# Editing a minibinder against a DUF2255 family protein

The target is a DUF2255 family protein from Limosilactobacillus, possibly a single domain of it.

Target sequence: MRWAKKEIEQINTTQVIHNKPLNNDNTFFEERPIWVVAFTNRLFVRAELGIETKWYKKCIANGGVIDVLGQSYHVIYVPVTNPQTIKCVTQKYLDKYHWQLPIKLMISRNVENSTLELIKK

Starting binder sequence: MSKREESREMREAYKEFQRIKIKYFRKLKELKRQGNKEKAKEVYKELKKILKKRFPNPDFYFDIRLFLRFLREEFLN

Predicted complex (target, then binder):
Amino acid sequence: MRWAKKEIEQINTTQVIHNKPLNNDNTFFEERPIWVVAFTNRLFVRAELGIETKWYKKCIANGGVIDVLGQSYHVIYVPVTNPQTIKCVTQKYLDKYHWQLPIKLMISRNVENSTLELIKK
Amino acid sequence: MSKREESREMREAYKEFQRIKIKYFRKLKELKRQGNKEKAKEVYKELKKILKKRFPNPDFYFDIRLFLRFLREEFLN
């Protein structure tokens, strides 16, 4: 299911979303705030510690829920492998978070490899 | 409190967070230039306490964790 333009505009105004990956039994693995960016009405997140991160693996295996601005969305997480898309997502991280001193930790090659697209169920 | 007031408070809290980040980044950068690792560790511990006290909203947890990791890697290793 596609993101509505209004949803993208609202989500892009927030510093973070609350990410709630599912366990196999449909309980929540955890709830953590993470950064989020938008590109061409698509949404993306990254794991700060890369693809070995437990929540990253749960997201790919089981999907999850994101909470943002009082709304909840059931999503699946699709790894992004296209280098041009990853580069565009990196630019969106820089555009949105460049005032944050730790931005360099979110644009390293290792963290770029953890780019996940959020698809609404 | 209305959702508009909550949004304004969060925007102001993020501005305050940014000011504190810049202040402590500058402190640690100067201590690194001086070679004073012991004082840098003390300043880092002080910052952890300040951030926990001043920004209890869970929305800050990722940004705080990321910033503290950044400071450790830049100034304490």

All structures and outcomes here are computed predictions, with no experimental measurement behind them.

## Phe67 to Met and Phe70 to Leu

The first variant replaced two aromatic residues on the binder's third helix with more flexible hydrophobic ones. Their original contacts were unknown, because the starting design could not be placed reliably on the target.

Compared with the start, the variant was predicted to bind worse. Its placement was also uncertain, so no contact explained the decline. The starting design remained the current lead.

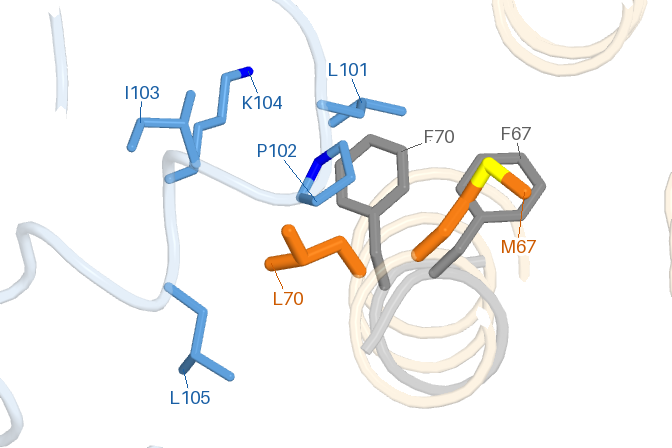
Phe67 to Met and Phe70 to Leu near target Leu101 through Leu105, with old side chains gray, new ones orange and target residues blue. Each close-up shows one of several predicted models, with close polar atoms joined by dashes; the text goes by what most predictions agree on, which may be fewer bonds.

## Phe67 to Tyr

This edit added a hydroxyl to the ring at binder position 67, whose partners were still undefined.

With the tyrosine in place, predicted affinity was about unchanged. The hydroxyl brought no dependable binding mode, and the edit was not kept.

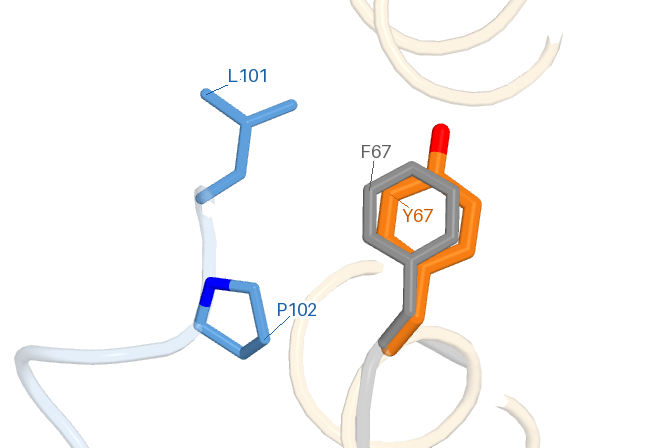
Phe67 to Tyr beside target Leu101 and Pro102.

## Asp59 to Leu and Arg65 to Phe

Two charged residues on the third helix, neither with established contacts, became hydrophobic.

The computed consequence for complex formation was a loss. Removing charges can cost hydrogen bonds and salt bridges, but without a trustworthy model of the complex, the cause stayed open. Both edits were dropped.

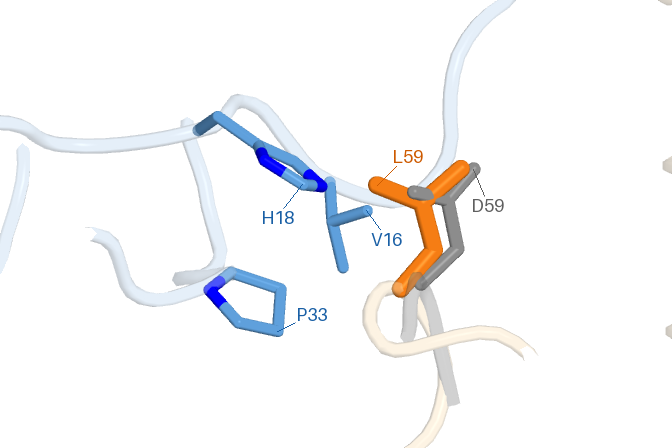
Asp59 to Leu with target Val16, His18 and Pro33.

## Arg4 to Glu, Lys53 to Arg, Ile64 to Tyr and Glu73 to Lys

This variant reversed charges on the binder's first and third helices, exchanged basic residues on the second, and added a ring at position 64 on the third. None of the old residues had known partners.

Its predicted affinity sank below that of the current lead. The binder still had no clear place on the target, and no single edit could be blamed. The starting sequence stayed.

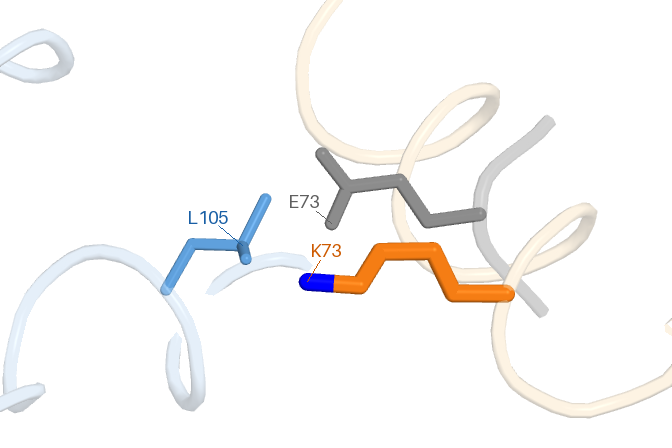
Glu73 to Lys near target Leu105.

## Lys21 to Gln

On the first helix, a positive lysine with no defined contacts became a shorter, neutral glutamine.

Against the current lead, this variant was predicted to bind far better, and it took over. The binder now had a credible position, with Gln21 lightly brushing target Trp99, Gln100, Leu101 and Pro102. This stretch is uncharged and largely hydrophobic, so an amide may have been easier to accommodate than a charge. Such light contact did not by itself explain so large a gain.

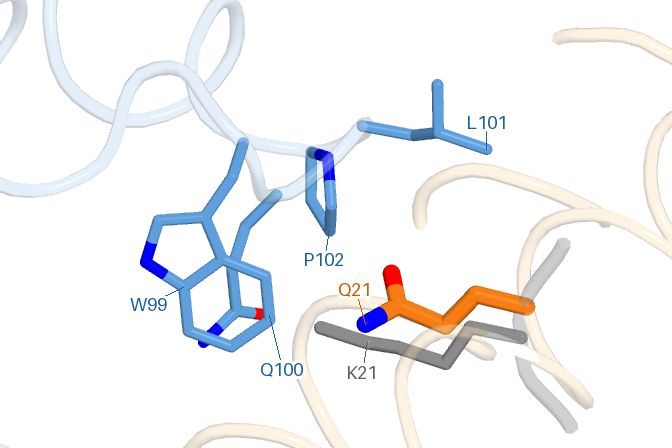
Lys21 to Gln beside target Trp99, Gln100, Leu101 and Pro102.

## Phe25 to Tyr and Tyr61 to Glu

Binder Phe25, on the first helix, rested against target Leu101. Binder Tyr61, on the third, lay against target Pro33.

Once both edits were in, predicted affinity was higher, and the variant became the current lead. Tyr25 kept the Leu101 contact. Glu61 still met Pro33 and added a salt bridge to target Arg32, while binder Asp63 lost a hydrogen bond to target Gln15. The new charge pair was a plausible source of the gain, although neither edit was tried alone.

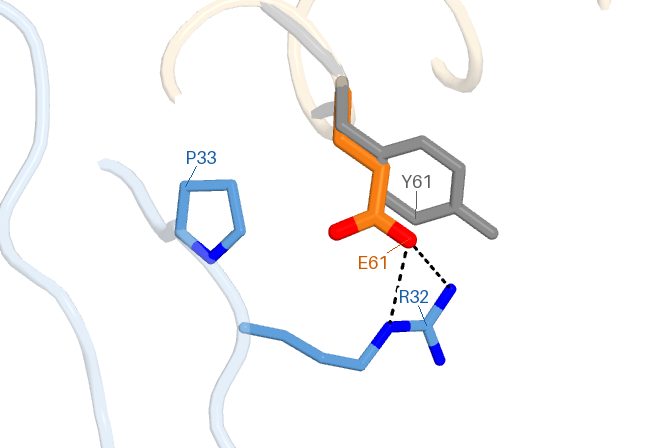
Tyr61 to Glu with target Arg32 and Pro33.

## Asp63 to Ser

Binder Asp63, on the third helix, formed hydrogen bonds with target Trp35 and Gln100.

The edit caused a large loss in predicted binding and was discarded. Ser63 only grazed those residues, and binder Gln21 also lost a hydrogen bond to Gln100. A carboxylate can accept hydrogen bonds from both an indole and an amide. Serine, shorter and with a lone hydroxyl, probably could not bridge the two.

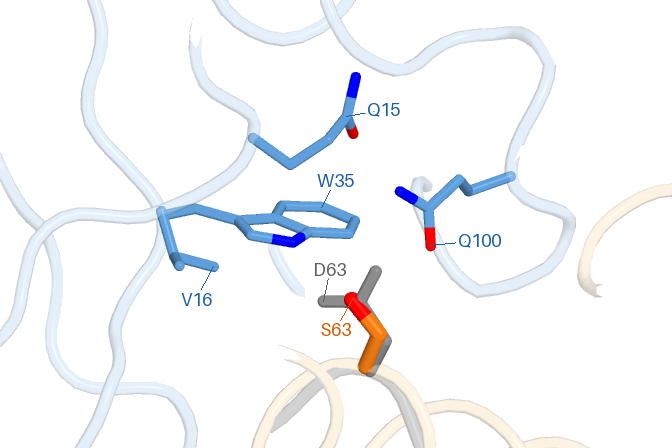
Asp63 to Ser among target Gln15, Val16, Trp35 and Gln100.

## Tyr44 to Ile

Binder Tyr44 sat on the second helix and made no lasting contact with the target.

The variant's predicted affinity stayed roughly level with the current lead. Ile44 was also clear of the interface, which probably explained why trading a ring for a branched chain mattered little. Tyr44 was retained.

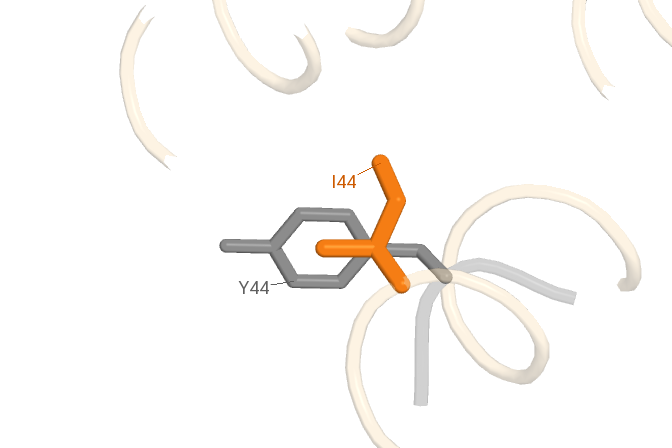
Tyr44 to Ile, with no target residue close enough to draw.

## Gln18 to Lys, Lys37 to Arg, Lys45 to Glu and Phe67 to Leu

Binder Gln18, on the first helix, leaned on target Trp99, and Phe67, on the third, on target Pro102. Lys37 and Lys45, on the second helix, had no persistent target partners.

Relative to the current lead, predicted binding was better, and all four edits were carried forward. Lys18 and Leu67 kept their predecessors' partners, while Arg37 and Glu45 stayed off the interface. Binder Gln21 gained packing against target Leu101 and lost its hydrogen bond to Gln100.

Lysine's long chain can lie along a tryptophan ring, and the smaller leucine may have let the helices settle differently around Pro102. The credit could not be divided among the edits.

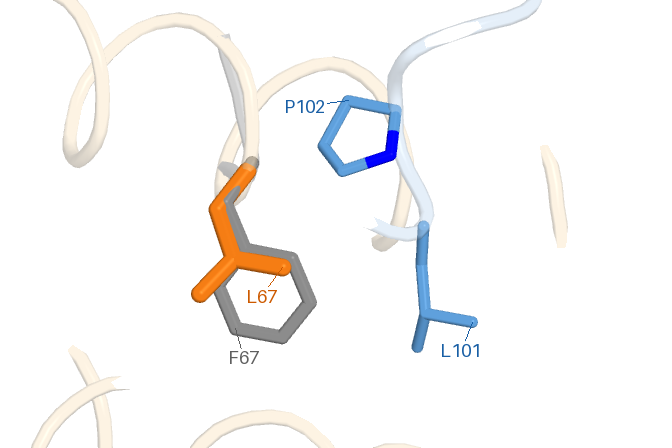
Phe67 to Leu beside target Leu101 and Pro102.

## Lys3 to Arg, Asp59 to Glu, Arg69 to Trp and Phe70 to Pro

Binder Lys3, on the first helix, just reached target Leu69. On the third helix, Asp59 lay against target Val16 and hydrogen-bonded to His18. Binder Arg69 bonded to the backbone of target Glu48 and rested on Leu105, and Phe70 covered target Leu101, Pro102 and Lys104.

With these edits, predicted affinity was far lower, and the binder could no longer be placed with confidence. Proline probably distorted the helix while removing a broad hydrophobic contact. Tryptophan may have missed arginine's backbone bond, and glutamate may have been too long for the His18 site. None of these effects was isolated, and the current lead stood.

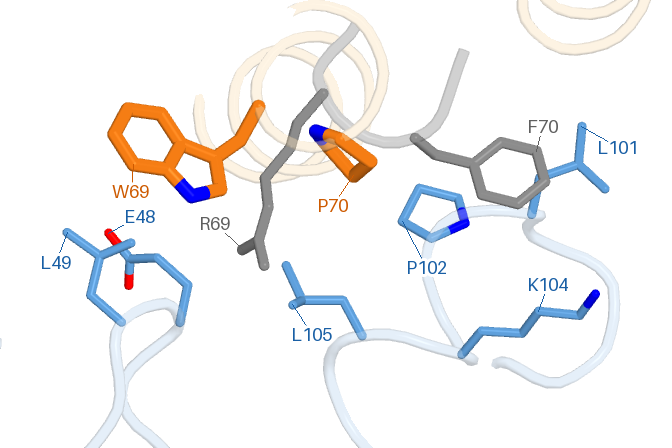
Phe70 to Pro and Arg69 to Trp near target Glu48, Leu101, Pro102, Lys104 and Leu105.

## Met10 to Lys

Binder Met10, on the first helix, did not consistently touch the target.

The edit made essentially no difference to predicted complex formation. Lys10 found no regular partner either, suggesting that the position could hold a charge without disturbing the interface. It was not adopted.

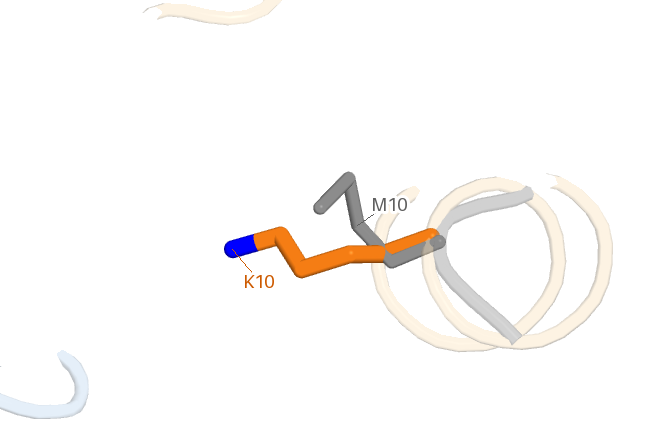
Met10 to Lys, with no target residue within drawing range.

## Met10 to Lys and Phe60 to Ala

Here the same lysine came with the removal of a ring from the third helix. Neither Met10 nor Phe60 had a stable target contact.

Predicted affinity fell far below the current lead, and the variant was set aside. Both new residues stayed off the target, and binder Asp63 even regained its hydrogen bond to target Gln15, so the contacts did not explain the loss. Since Lys10 alone had been neutral, the evidence pointed to Phe60 to Ala. The ring may have supported the binder's own fold, holding the third helix in position.

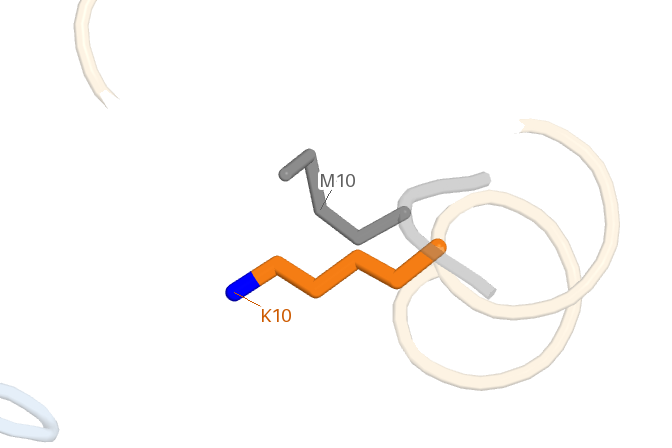
Met10 to Lys in the two-edit variant, with no target residue near enough to show.

## Lys3 to Arg, Tyr14 to Arg, Glu61 to Ile and Phe62 to Ala

On the binder's first helix, Lys3 skimmed target Leu69, and Tyr14 lay against target Gln15 and Trp99. On the third, Glu61 paired with target Arg32 and touched Pro33, while Phe62 nestled among Pro33, Ile34, Trp35, Glu48 and Met106.

Set against the current lead, the variant was predicted to bind far worse and was rejected. No reliable complex remained. Alanine could hardly fill the space of Phe62, isoleucine could not form a salt bridge, and arginine removed the ring next to Trp99. Any or all of these could have contributed.

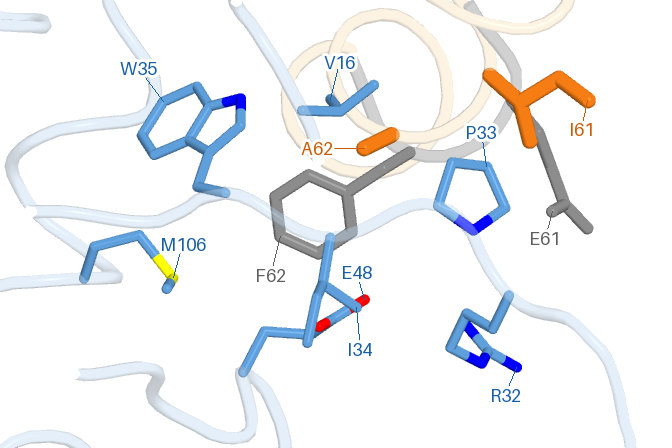
Phe62 to Ala and Glu61 to Ile with target Arg32, Pro33, Ile34, Trp35, Glu48 and Met106.

## Ile22 to Lys

Binder Ile22 followed Gln21 on the first helix but had no sustained contact with the target.

After the edit, predicted affinity was about the same, and Ile22 stayed. Lys22 did not engage the target either. Neighboring residues in a helix point about 100 degrees apart, which may explain why lysine was tolerated here although replacing it at position 21 had mattered greatly.

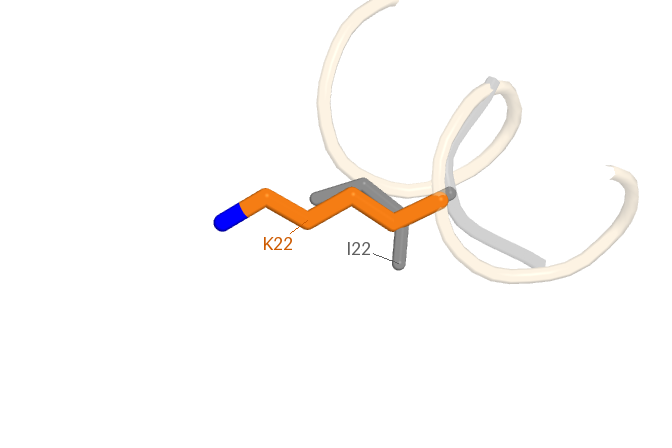
Ile22 to Lys, with no target residue close enough to appear.

## Ser7 to Pro

Binder Ser7 lay early in the first helix, without a steady partner on the target.

The predicted effect on complex formation was negligible, and the edit was not kept. Pro7 stayed off the target, but binder Glu6 came to rest on target Thr14 and hydrogen-bonded to the backbone of Gln15. Proline probably cost little so near the helix's beginning, and the added contacts brought no evident benefit.

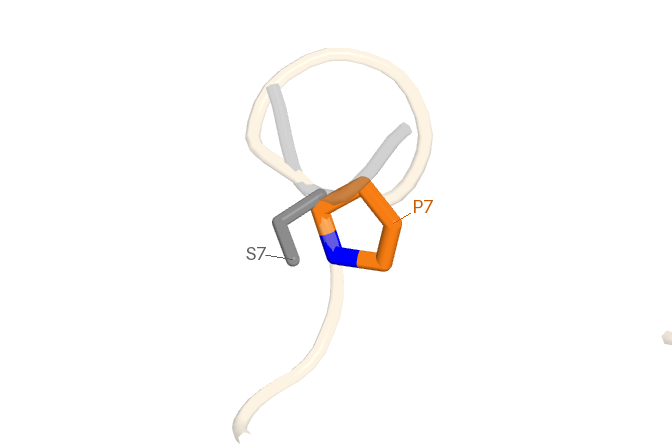
Ser7 to Pro, with no target residue near enough to draw.

## Phe62 to Met, Arg65 to Ile, Leu66 to Ile and Glu74 to Asn

All four positions were on the third helix. Binder Phe62 filled the patch around target Trp35, and Leu66 contacted Trp35, Glu48, Pro102, Leu105 and Met106. Binder Arg65 formed a salt bridge with target Glu48, despite lying near the like-charged Arg32. Binder Glu74 paired with target Lys104.

The variant's predicted affinity dropped far below the current lead, which was retained. Its position on the target became uncertain. Methionine lacks a flat ring, and isoleucine branches closer to the backbone than leucine, so hydrophobicity alone may not have preserved the fit. The charges behind both salt bridges were also gone, leaving the cause unresolved.

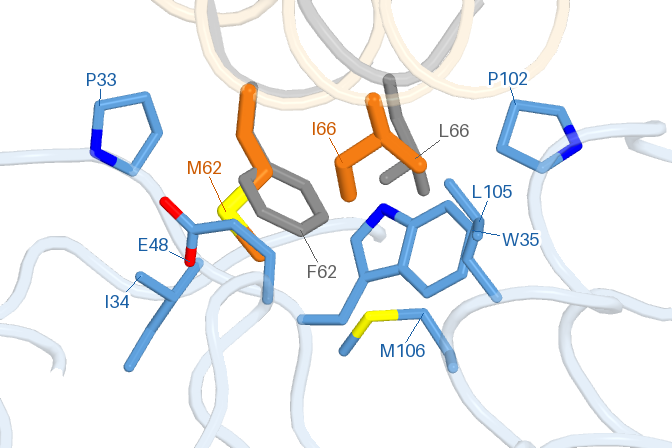
Leu66 to Ile and Phe62 to Met against target Pro33, Trp35, Glu48, Pro102, Leu105 and Met106.

## Glu73 to Asp and Glu74 to Gln

Near the end of the third helix, binder Glu73 made glancing contact with target Leu105, and Glu74 held the salt bridge to Lys104.

This variant and the current lead were predicted to bind about equally, and the edits were not adopted. Neither Asp73 nor Gln74 kept a regular target contact. The Lys104 bridge therefore seemed dispensable, perhaps because water competes well for a charge pair at an interface's edge.

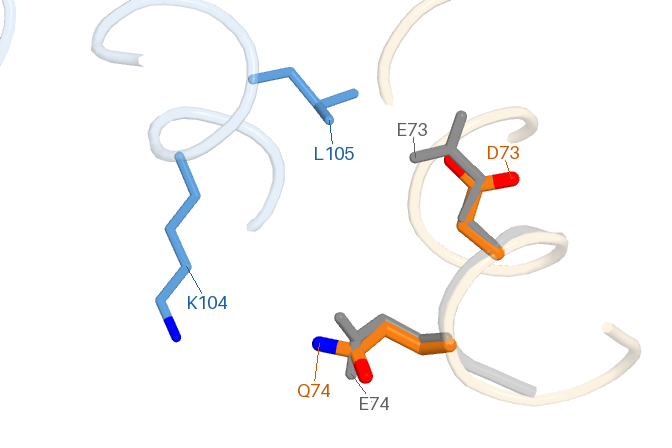
Glu74 to Gln and Glu73 to Asp near target Lys104 and Leu105.

## The resulting design

The best design overall combined Gln18 to Lys, Lys21 to Gln, Phe25 to Tyr, Lys37 to Arg, Lys45 to Glu, Tyr61 to Glu and Phe67 to Leu. It was predicted to bind far better than the start, through a confidently modelled interface.

Final binder sequence: MSKREESREMREAYKEFKRIQIKYYRKLKELKRQGNREKAKEVYEELKKILKKRFPNPDFEFDIRLLLRFLREEFLN

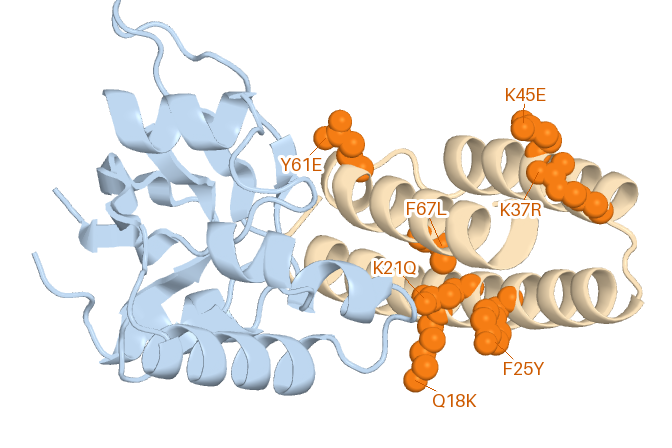
The whole final complex, with the target pale blue, the binder pale orange and side chains that differ from the start as orange spheres.

## What the predictions favor for this target

The predictions favored a third helix with closely fitting hydrophobic residues: Phe62 and Leu66 at target Trp35 and Met106, and Leu67 and Phe70 around Pro102. Polar side chains bordered them, with Asp63 bridging target Trp35 and Gln100, Asp59 meeting His18, Glu61 opposite Arg32, and Arg65 and Arg69 at Glu48. Of these polar residues, only Asp63 was changed alone, so its importance had the most direct support.

On the first helix, the preferred arrangement set Tyr14 and Lys18 against target Trp99 and an aromatic ring at position 25 against Leu101. Neutral Gln21 packed against Gln100 and Leu101 and hydrogen-bonded to the latter's backbone.

The predictions argued against lysine at binder position 21, serine at 63 and alanine at 60, even though Phe60 had no steady target contact. They also disfavored combined edits that reshaped Phe62 and its neighbors or put proline at 70. Binder positions 7, 10, 22, 44, 73 and 74 tolerated changes, but offered no predicted gain.